The HTH La-type RNA-binding domain of LHP1 from Cryptococcus neoformans poses a mixed chemical problem. Its helices expose hydrophobic and aromatic side chains beside charged and polar ones, so a binder must cover the former while leaving the latter with water or hydrogen-bond partners.

Target sequence: VPNLDPLRFYVLGQVEYYFSMQNLAMDFFLRQQMDSEGWIDIAMIASFNRIKSLTPETSIVRECMILSNYLEVREDKVRLSGAESHRWVLP

Starting nanobody sequence: DVQLVESGGGLVQPGGSLRLSCAASGFTLSDYAMGWFRQAPGKEREFIGAILWSGSLTYYADSEQGRFTISRDNSKNTLYLQMNSLRPEDTAVYYCAKPGGPVYDYEDEDDYDYWGQGTLVTVSS

The predicted pose of the binder on its target:
């Protein structure tokens, strides 16, 4: 059985990269998935090939997102927390 | 112009402690995952640990877990490595490193694009 600590580190690291300023400035596909309040379905994030290579379980991805100081999780959705939540929403 | 400058190295007796600093400029430290590595004379560079850009999690090489702690001070744009219970085999030049993009293997030095010049730690009686 894999050690969950390394798994959580790698999963959250990849998710936080997607939501980083350097990625979002160039990742129009991810920004297109945002609703008007900045929310994206966690299942959408969990379906990315790099995330699937780490875990098939959306519940693990959700649990990792909750550990982030920079992400907000509500129900089955995720967004950047606080002042950054609407910054990357497309018009 | 990304720049990393390590400091805090020196001579310490076995069992002692040191805190290393990595001052970052040209980027905001809290926007990137960061790693610590070391290189003993005649050896390959060895992974010590990493911290995510949010600061939510740290990850350490199996052999170093428990003795070393990575932290940072975002207000000073500085990364730290606290080293306790030092041993002669910890003698090495210590480096902090920044990736250029996503990291696929945090232990692989090739996933990091920017390196400091290092700070020497010598553990000797």
């Amino acid at each position: 059985v894999p050690n969950l600590d390394p798994l959580r580190f790698y999963v959250l690291g990849q998710v936080e990269y997607y939501f980083s300023m350097q990625n979002l400035a160039m990742d129009f596909f991810l920004r297109q998935q945002m609703d008007s309040e900045g929310w994206i379905d966690i299942a959408m994030i969990a379906s990315f090939n790099r995330i699937k290579s780490l875990t098939p379980e959306t519940s693990i991805v959700r649990e990792c997102m909750i550990l982030s100081n920079y992400l907000e999780v509500r129900e089955d959705k995720v967004r950047l927390s606080g002042a950054e939540s609407h910054r990357w929403v497309l018009p | 112009d990304v720049q990393l400058v390590e400091s805090g190295g020196g001579l310490v007796q076995p069992g002692g402690s040191l805190r290393l600093s990595c001052a970052a400029s040209g980027f905001t430290l809290s926007d990137y995952a960061m790693g610590w590595f070391r290189q003993a004379p005649g050896k390959e560079r060895e992974f010590i640990g990493a911290i995510l850009w949010s600061g939510s999690l740290t990850y350490y090489a199996d052999s170093e877990q428990g003795r070393f702690t990575i932290s940072r001070d975002n207000s000073k744009n500085t990364l730290y490595l606290q080293m306790n219970s030092l041993r002669p085999e910890d003698t090495a030049v210590y480096y902090c490193a920044k990736p250029g993009g996503p990291v696929y293997d945090y232990e692989d030095e090739d996933d990091y694009d920017y390196w400091g010049q290092g700070t020497l730690v010598t553990v000797s009686s």

Every structure and change in binding here comes from computation rather than measurement. Residues are numbered sequentially along each chain, not by an antibody scheme. Substitutions are always in the binder, and each mutant is made from the running best, initially the starting nanobody.

## Mutant 1: S56A/G101D

S56 in CDR2 hydrogen-bonds to the backbone of target N69, while G101 in CDR3 grazes target Y17 and Q22. I'd call S56A/G101D a heavy loser in predicted binding. No reliable complex emerges, and the original contacts do not explain so large a loss.

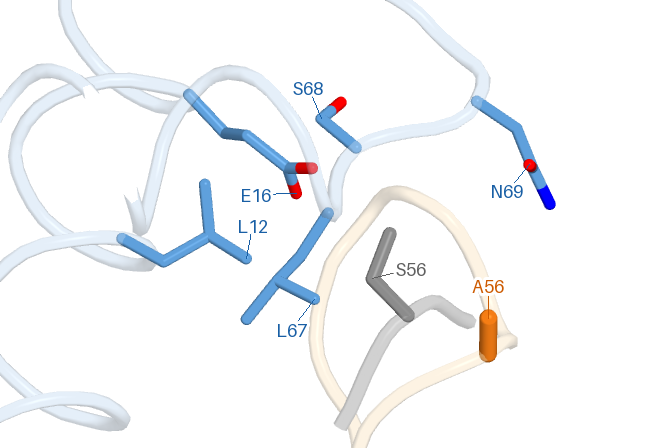
S56A near target L12, E16, L67, S68 and N69, with the old side chain gray, the new one orange and target residues blue. The close-ups each come from a single predicted structure, whose polar contacts are dashed; the text counts only contacts that most of the models share.

## Mutant 2: P102G/Y104K

In CDR3, P102 rests on target Y17, and Y104 lies against target R50, bonding to it through its backbone. The P102G/Y104K form is predicted to grip about as tightly and is not kept. Both new residues make only glancing contact, but gains elsewhere, including a backbone hydrogen bond from binder D31 to target Q22, may compensate.

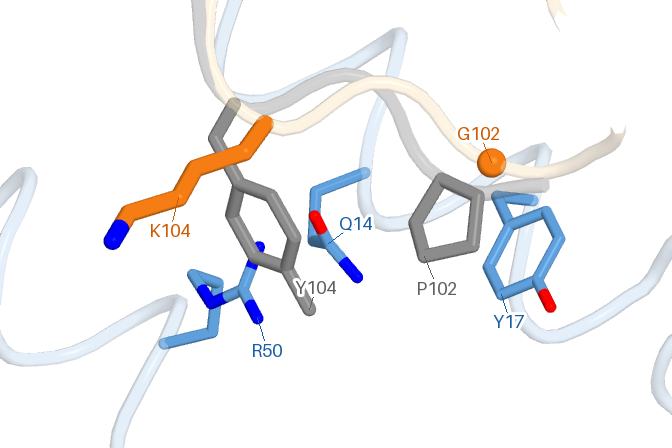
P102G/Y104K with target Q14, Y17 and R50.

## Mutant 3: Y32S/S54V

Y32 in CDR1 brushes target Q22. S54 in CDR2 touches target Y70 and hydrogen-bonds to target E16 through both backbone and side chain. Y32S/S54V leaves the nanobody a far weaker predicted binder, with no dependable placement. Valine lacks the hydroxyl that engages the carboxylate, a plausible cause, although Y32S may contribute.

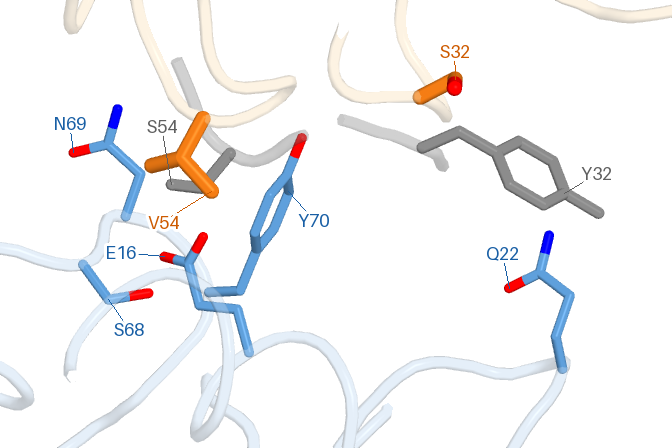
Y32S/S54V with target E16, Q22 and Y70.

## Mutant 4: L52W/V103R/D105Y/Y106F

L52 in CDR2 covers target F9, L12 and G13. In CDR3, V103 skims target Q14 and R50, D105 and Y106 hydrogen-bond to target Y10, and Y106 also leans on target F9 and Y10. Relative to the running best, this mutant seems to strongly disfavor predicted complex formation. Its position is unresolved, but crowding by tryptophan or repulsion between arginines could be responsible.

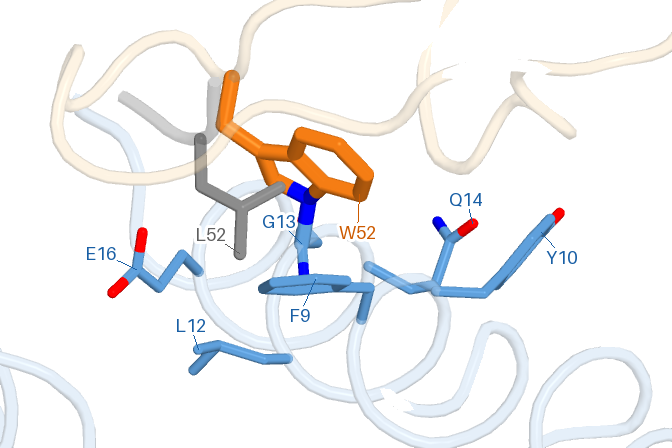
L52W with target F9, Y10, L12 and G13.

## Mutant 5: S56V/Y59F

Consider S56V/Y59F, in CDR2. S56 bonds to the backbone of target N69, and Y59 lies against target P6, F9 and Y10. Computed affinity is greatly lowered, and no trustworthy complex results. Both side chains lose a hydroxyl and valine adds branching, but these effects cannot be separated.

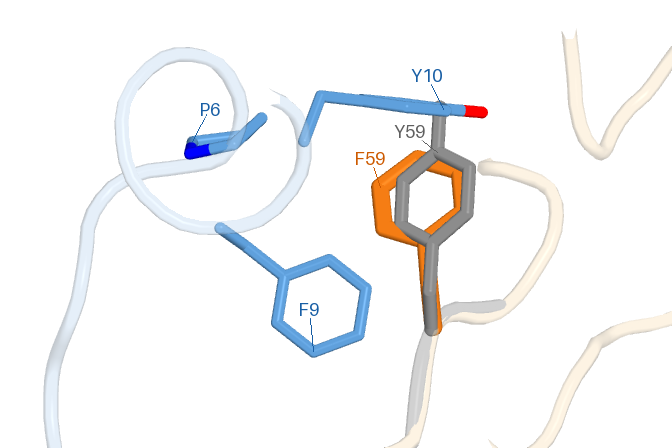
Y59F with target P6, F9 and Y10, the old binder laid onto the new pose.

## Mutant 6: L52W/S54N

L52 sits on target F9, L12 and G13, while S54 bonds to target E16. I'd call L52W/S54N a loser for predicted binding, by a wide margin. The binding geometry is uncertain. Both side chains grow, suggesting limited room against this helix.

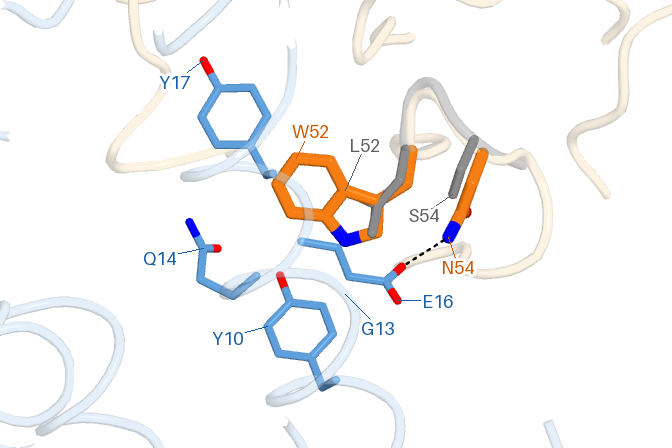
L52W/S54N with target G13, Q14, E16 and Y17, the old binder superimposed on the new pose.

## Mutant 7: S54Y/Y106F

S54 engages target E16 and Y70, and Y106 rests against target F9 and Y10. The S54Y/Y106F form is expected to grip far less tightly and has no convincing placement. Valine, asparagine and tyrosine at position 54 all accompany large losses, suggesting a need for serine's small hydroxyl side chain, though none is tested alone.

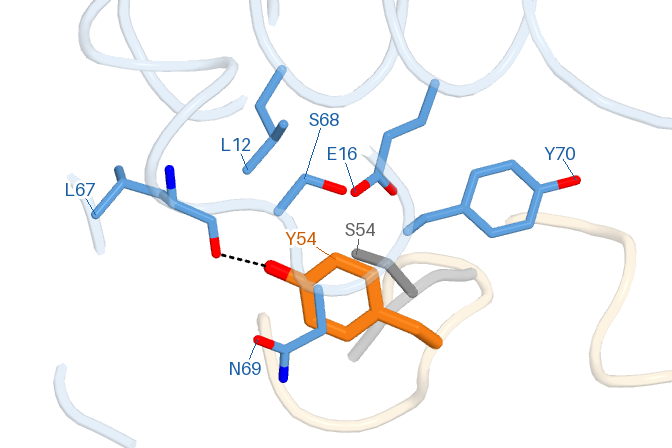
S54Y with target E16, S68, N69 and Y70.

## Mutant 8: W53R/G101D

W53 in CDR2 lies across target E16, S20 and Y70, while G101 scarcely reaches target Y17 and Q22. W53R/G101D leaves the nanobody a slightly stronger predicted binder and becomes the running best. R53 still contacts target E16 and Y70 and bonds to the E16 backbone. D101 meets target Y17 and hydrogen-bonds to target Q22. Either new polar contact could help, as could positive charge near the glutamate.

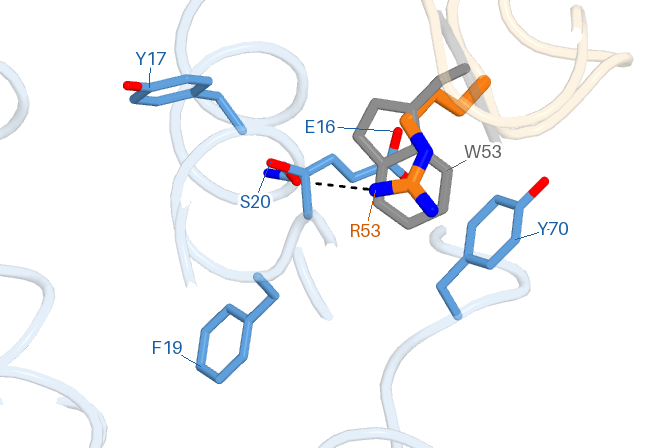
W53R with target E16, Y17, S20 and Y70.

## Mutant 9: L52T/P102G

L52 covers target F9, L12 and G13, and P102 now touches target Y17 and R50. Relative to the running best, L52T/P102G seems to leave predicted complex formation about unchanged, and it is set aside. T52 retains only target F9, and G102 has no lasting contact. New backbone bonds from binder R53 and S54 to target E16 may offset the lost packing.

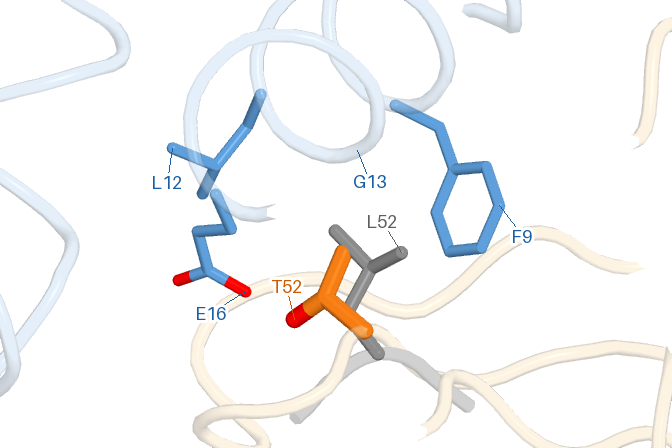
L52T with target F9, L12, G13 and E16.

## Mutant 10: R53A/P102Y/Y104L/Y106W

Consider these substitutions across CDR2 and CDR3. R53 contacts target E16 and Y70, P102 and Y104 touch target R50, and Y106 meets target F9 and Y10. Predicted affinity is sharply lowered, with no well-defined complex. Lost arginine contacts or crowding at 102 and 106 might explain it.

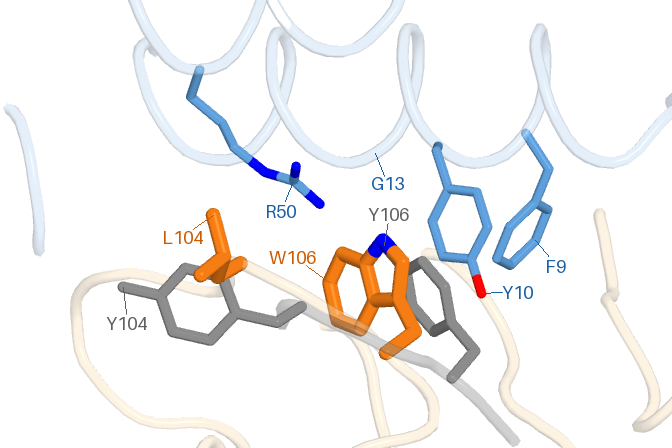
Y104L/Y106W with target F9, Y10, G13 and R50.

## Mutant 11: Y32T/A50F/L52Y/P102F

Y32 touches target Q22, A50 and L52 in CDR2 share target F9, and P102 meets target Y17 and R50. I'd call this mutant a severe loser in computed binding. It cannot be placed reliably, perhaps because the added aromatic rings overfill the interface.

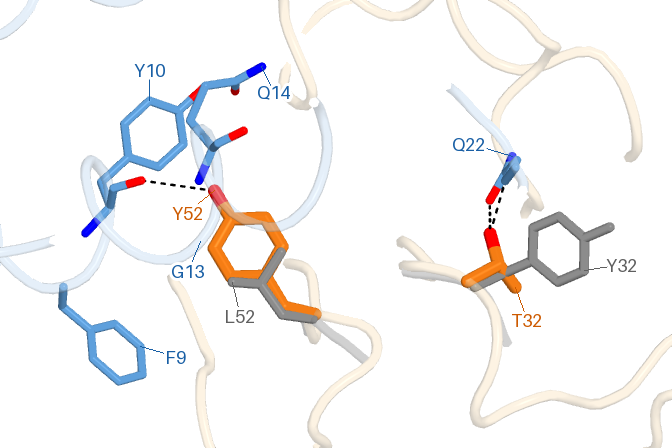
Y32T/L52Y with target F9, G13 and Q22, the old binder overlaid on the new pose.

## Mutant 12: T58W/Y104L

T58 in CDR2 hydrogen-bonds to the target backbone at P2 and L4, and Y104 touches and bonds to target R50. The T58W/Y104L form is predicted to grip far more tightly and becomes the running best. W58 lies against target P6, F9 and Y10, binder L57 pairs backbones with target L4, and the L104 backbone bonds to target R50. Burying the aromatic patch under an indole may help, but neither substitution is isolated.

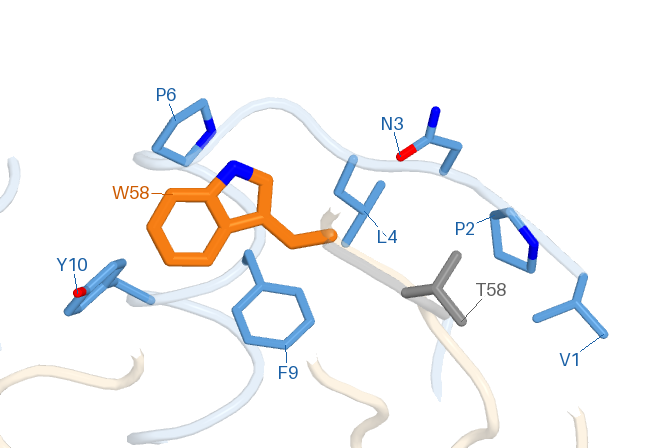
T58W with target P2, L4, P6, F9 and Y10.

## Mutant 13: P102G/L104K

P102 rests on target Y17, and the L104 backbone bonds to target R50. P102G/L104K leaves the nanobody a much weaker predicted binder. G102 only grazes target Y17, while K104 keeps the bond but brings its positive charge against target R50. Repulsion and a looser loop are plausible causes, yet mutant 2 tolerates the same residues, so any penalty appears to depend on their surroundings.

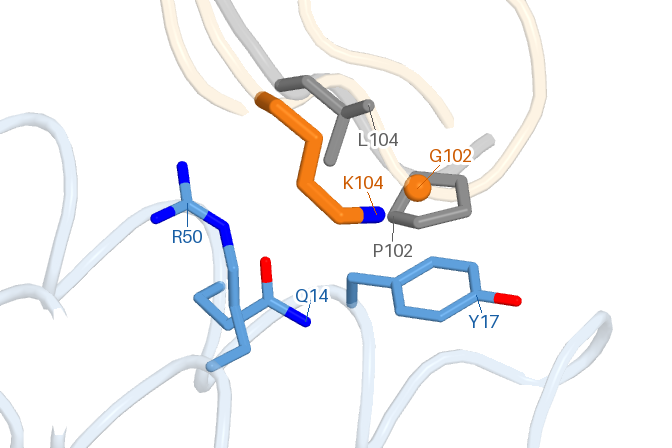
P102G/L104K with target Q14, Y17 and R50.

## Mutant 14: L52T/S56A/W58T/L104K

L52 and W58 cover the patch around target F9, S56 touches target L4, and L104 bonds to target R50. Relative to the running best, this mutant seems to favor predicted complex formation, and all its substitutions are carried forward. T52 meets target F9 and L12, A56 meets target L67, and T58 makes only light contact. K104 brushes target Y10 and no longer presses on target R50.

Binder R53 gains contact with target Y17 and a backbone bond to target E16, while binder S54 bonds to target S68. Better seating of CDR2 may outweigh losing the indole.

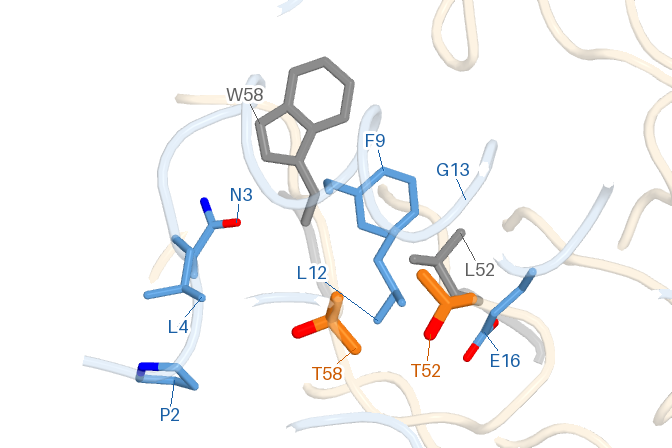
L52T/W58T with target N3, L4, F9 and L12.

## Mutant 15: P99A/D101G/K104Y/D108P

Consider these CDR3 substitutions. P99 and D108 have no persistent target contact, D101 rests on target Y17, and K104 skims target Y10. Predicted affinity is neither appreciably raised nor lowered, so the running best stands. G101 makes little contact, but Y104 regains packing and a backbone bond with target R50, perhaps an even trade.

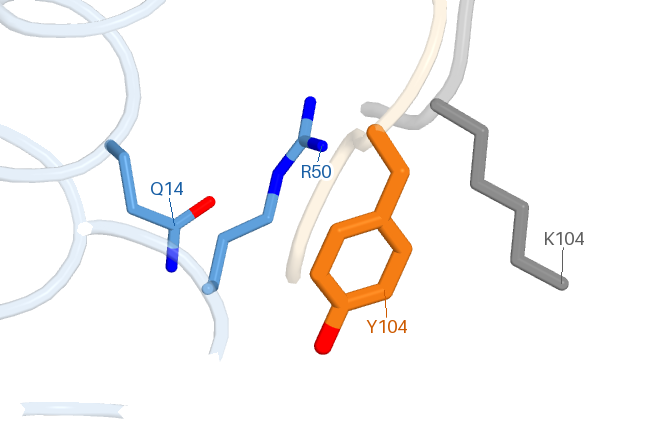
K104Y with target Q14 and R50.

## Mutant 16: D31Y/R53F/D101M/Y106L

D31 in CDR1 grazes target M21 and Q22, and R53 spans target E16, Y17, S20 and Y70. D101 touches target Y17, and Y106 meets target F9 and Y10. I'd call this mutant a major loser in predicted binding. No credible complex emerges, though losing the arginine or the ring at 106 could matter.

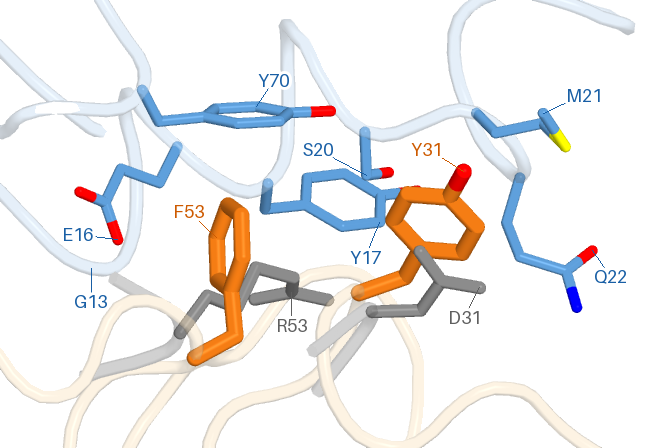
D31Y/R53F with target E16, M21, Q22 and Y70.

## Mutant 17: A56S/P99A/D101G/D113E

A56 touches target L67 and D101 touches target Y17, while P99 and D113 in CDR3 lack steady contacts. This form is predicted to grip less tightly and is dropped. S56 adds a bond to the backbone of target L67, but G101 hardly reaches target Y17. Binder S30 and Y32 also lose hydrogen bonds to target Y70 and Q22, which may outweigh the gain.

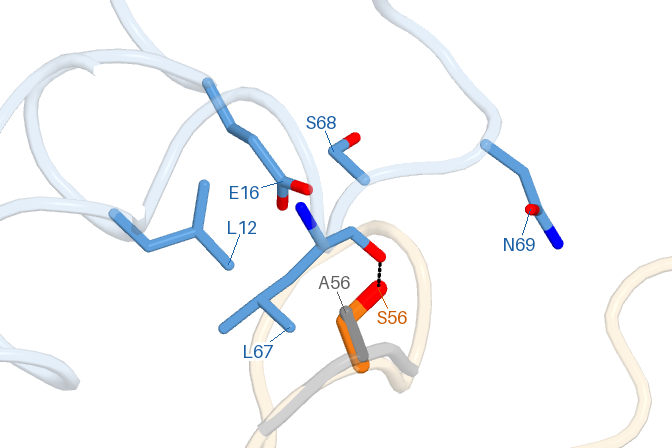
A56S with target L67, S68 and N69.

## The overall best and what the target favors

Mutant 14 is the overall best, differing from the start by L52T/W53R/S56A/G101D/Y104K. It is predicted to bind far better than the starting nanobody, through a confidently modelled interface.

Final sequence: DVQLVESGGGLVQPGGSLRLSCAASGFTLSDYAMGWFRQAPGKEREFIGAITRSGALTYYADSEQGRFTISRDNSKNTLYLQMNSLRPEDTAVYYCAKPGDPVKDYEDEDDYDYWGQGTLVTVSS

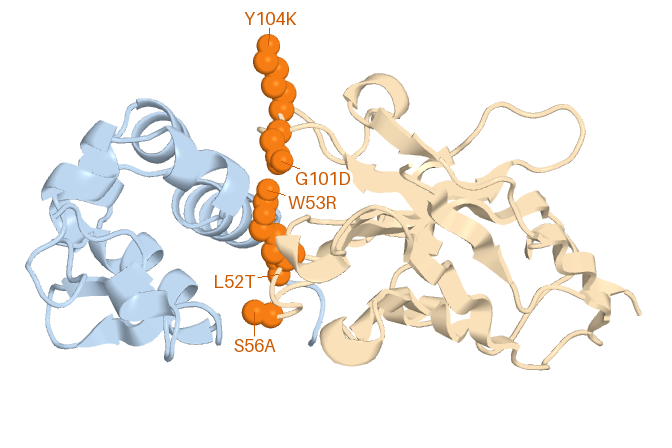
The final complex, with the target pale blue, the binder pale orange and side chains that differ from the start as orange spheres.

The predictions favor compact binder side chains at 50 and 52 against target F9, with leucine at 57 and tyrosines at 59 and 106 covering the surrounding hydrophobic patch. At target E16 and Y70, they favor serine at 54 beside a long arginine at 53. Alanine at 56 suits target L67, while binder D101 and P102 cover target Y17. Preferences at 56, 58, 102 and 104 appear to depend on the rest of the interface.

The predictions argue against aromatic rings at 52, replacing S54 or Y106, and holding a positive charge against target R50. Because the substitutions always come in groups, each preference remains an inference.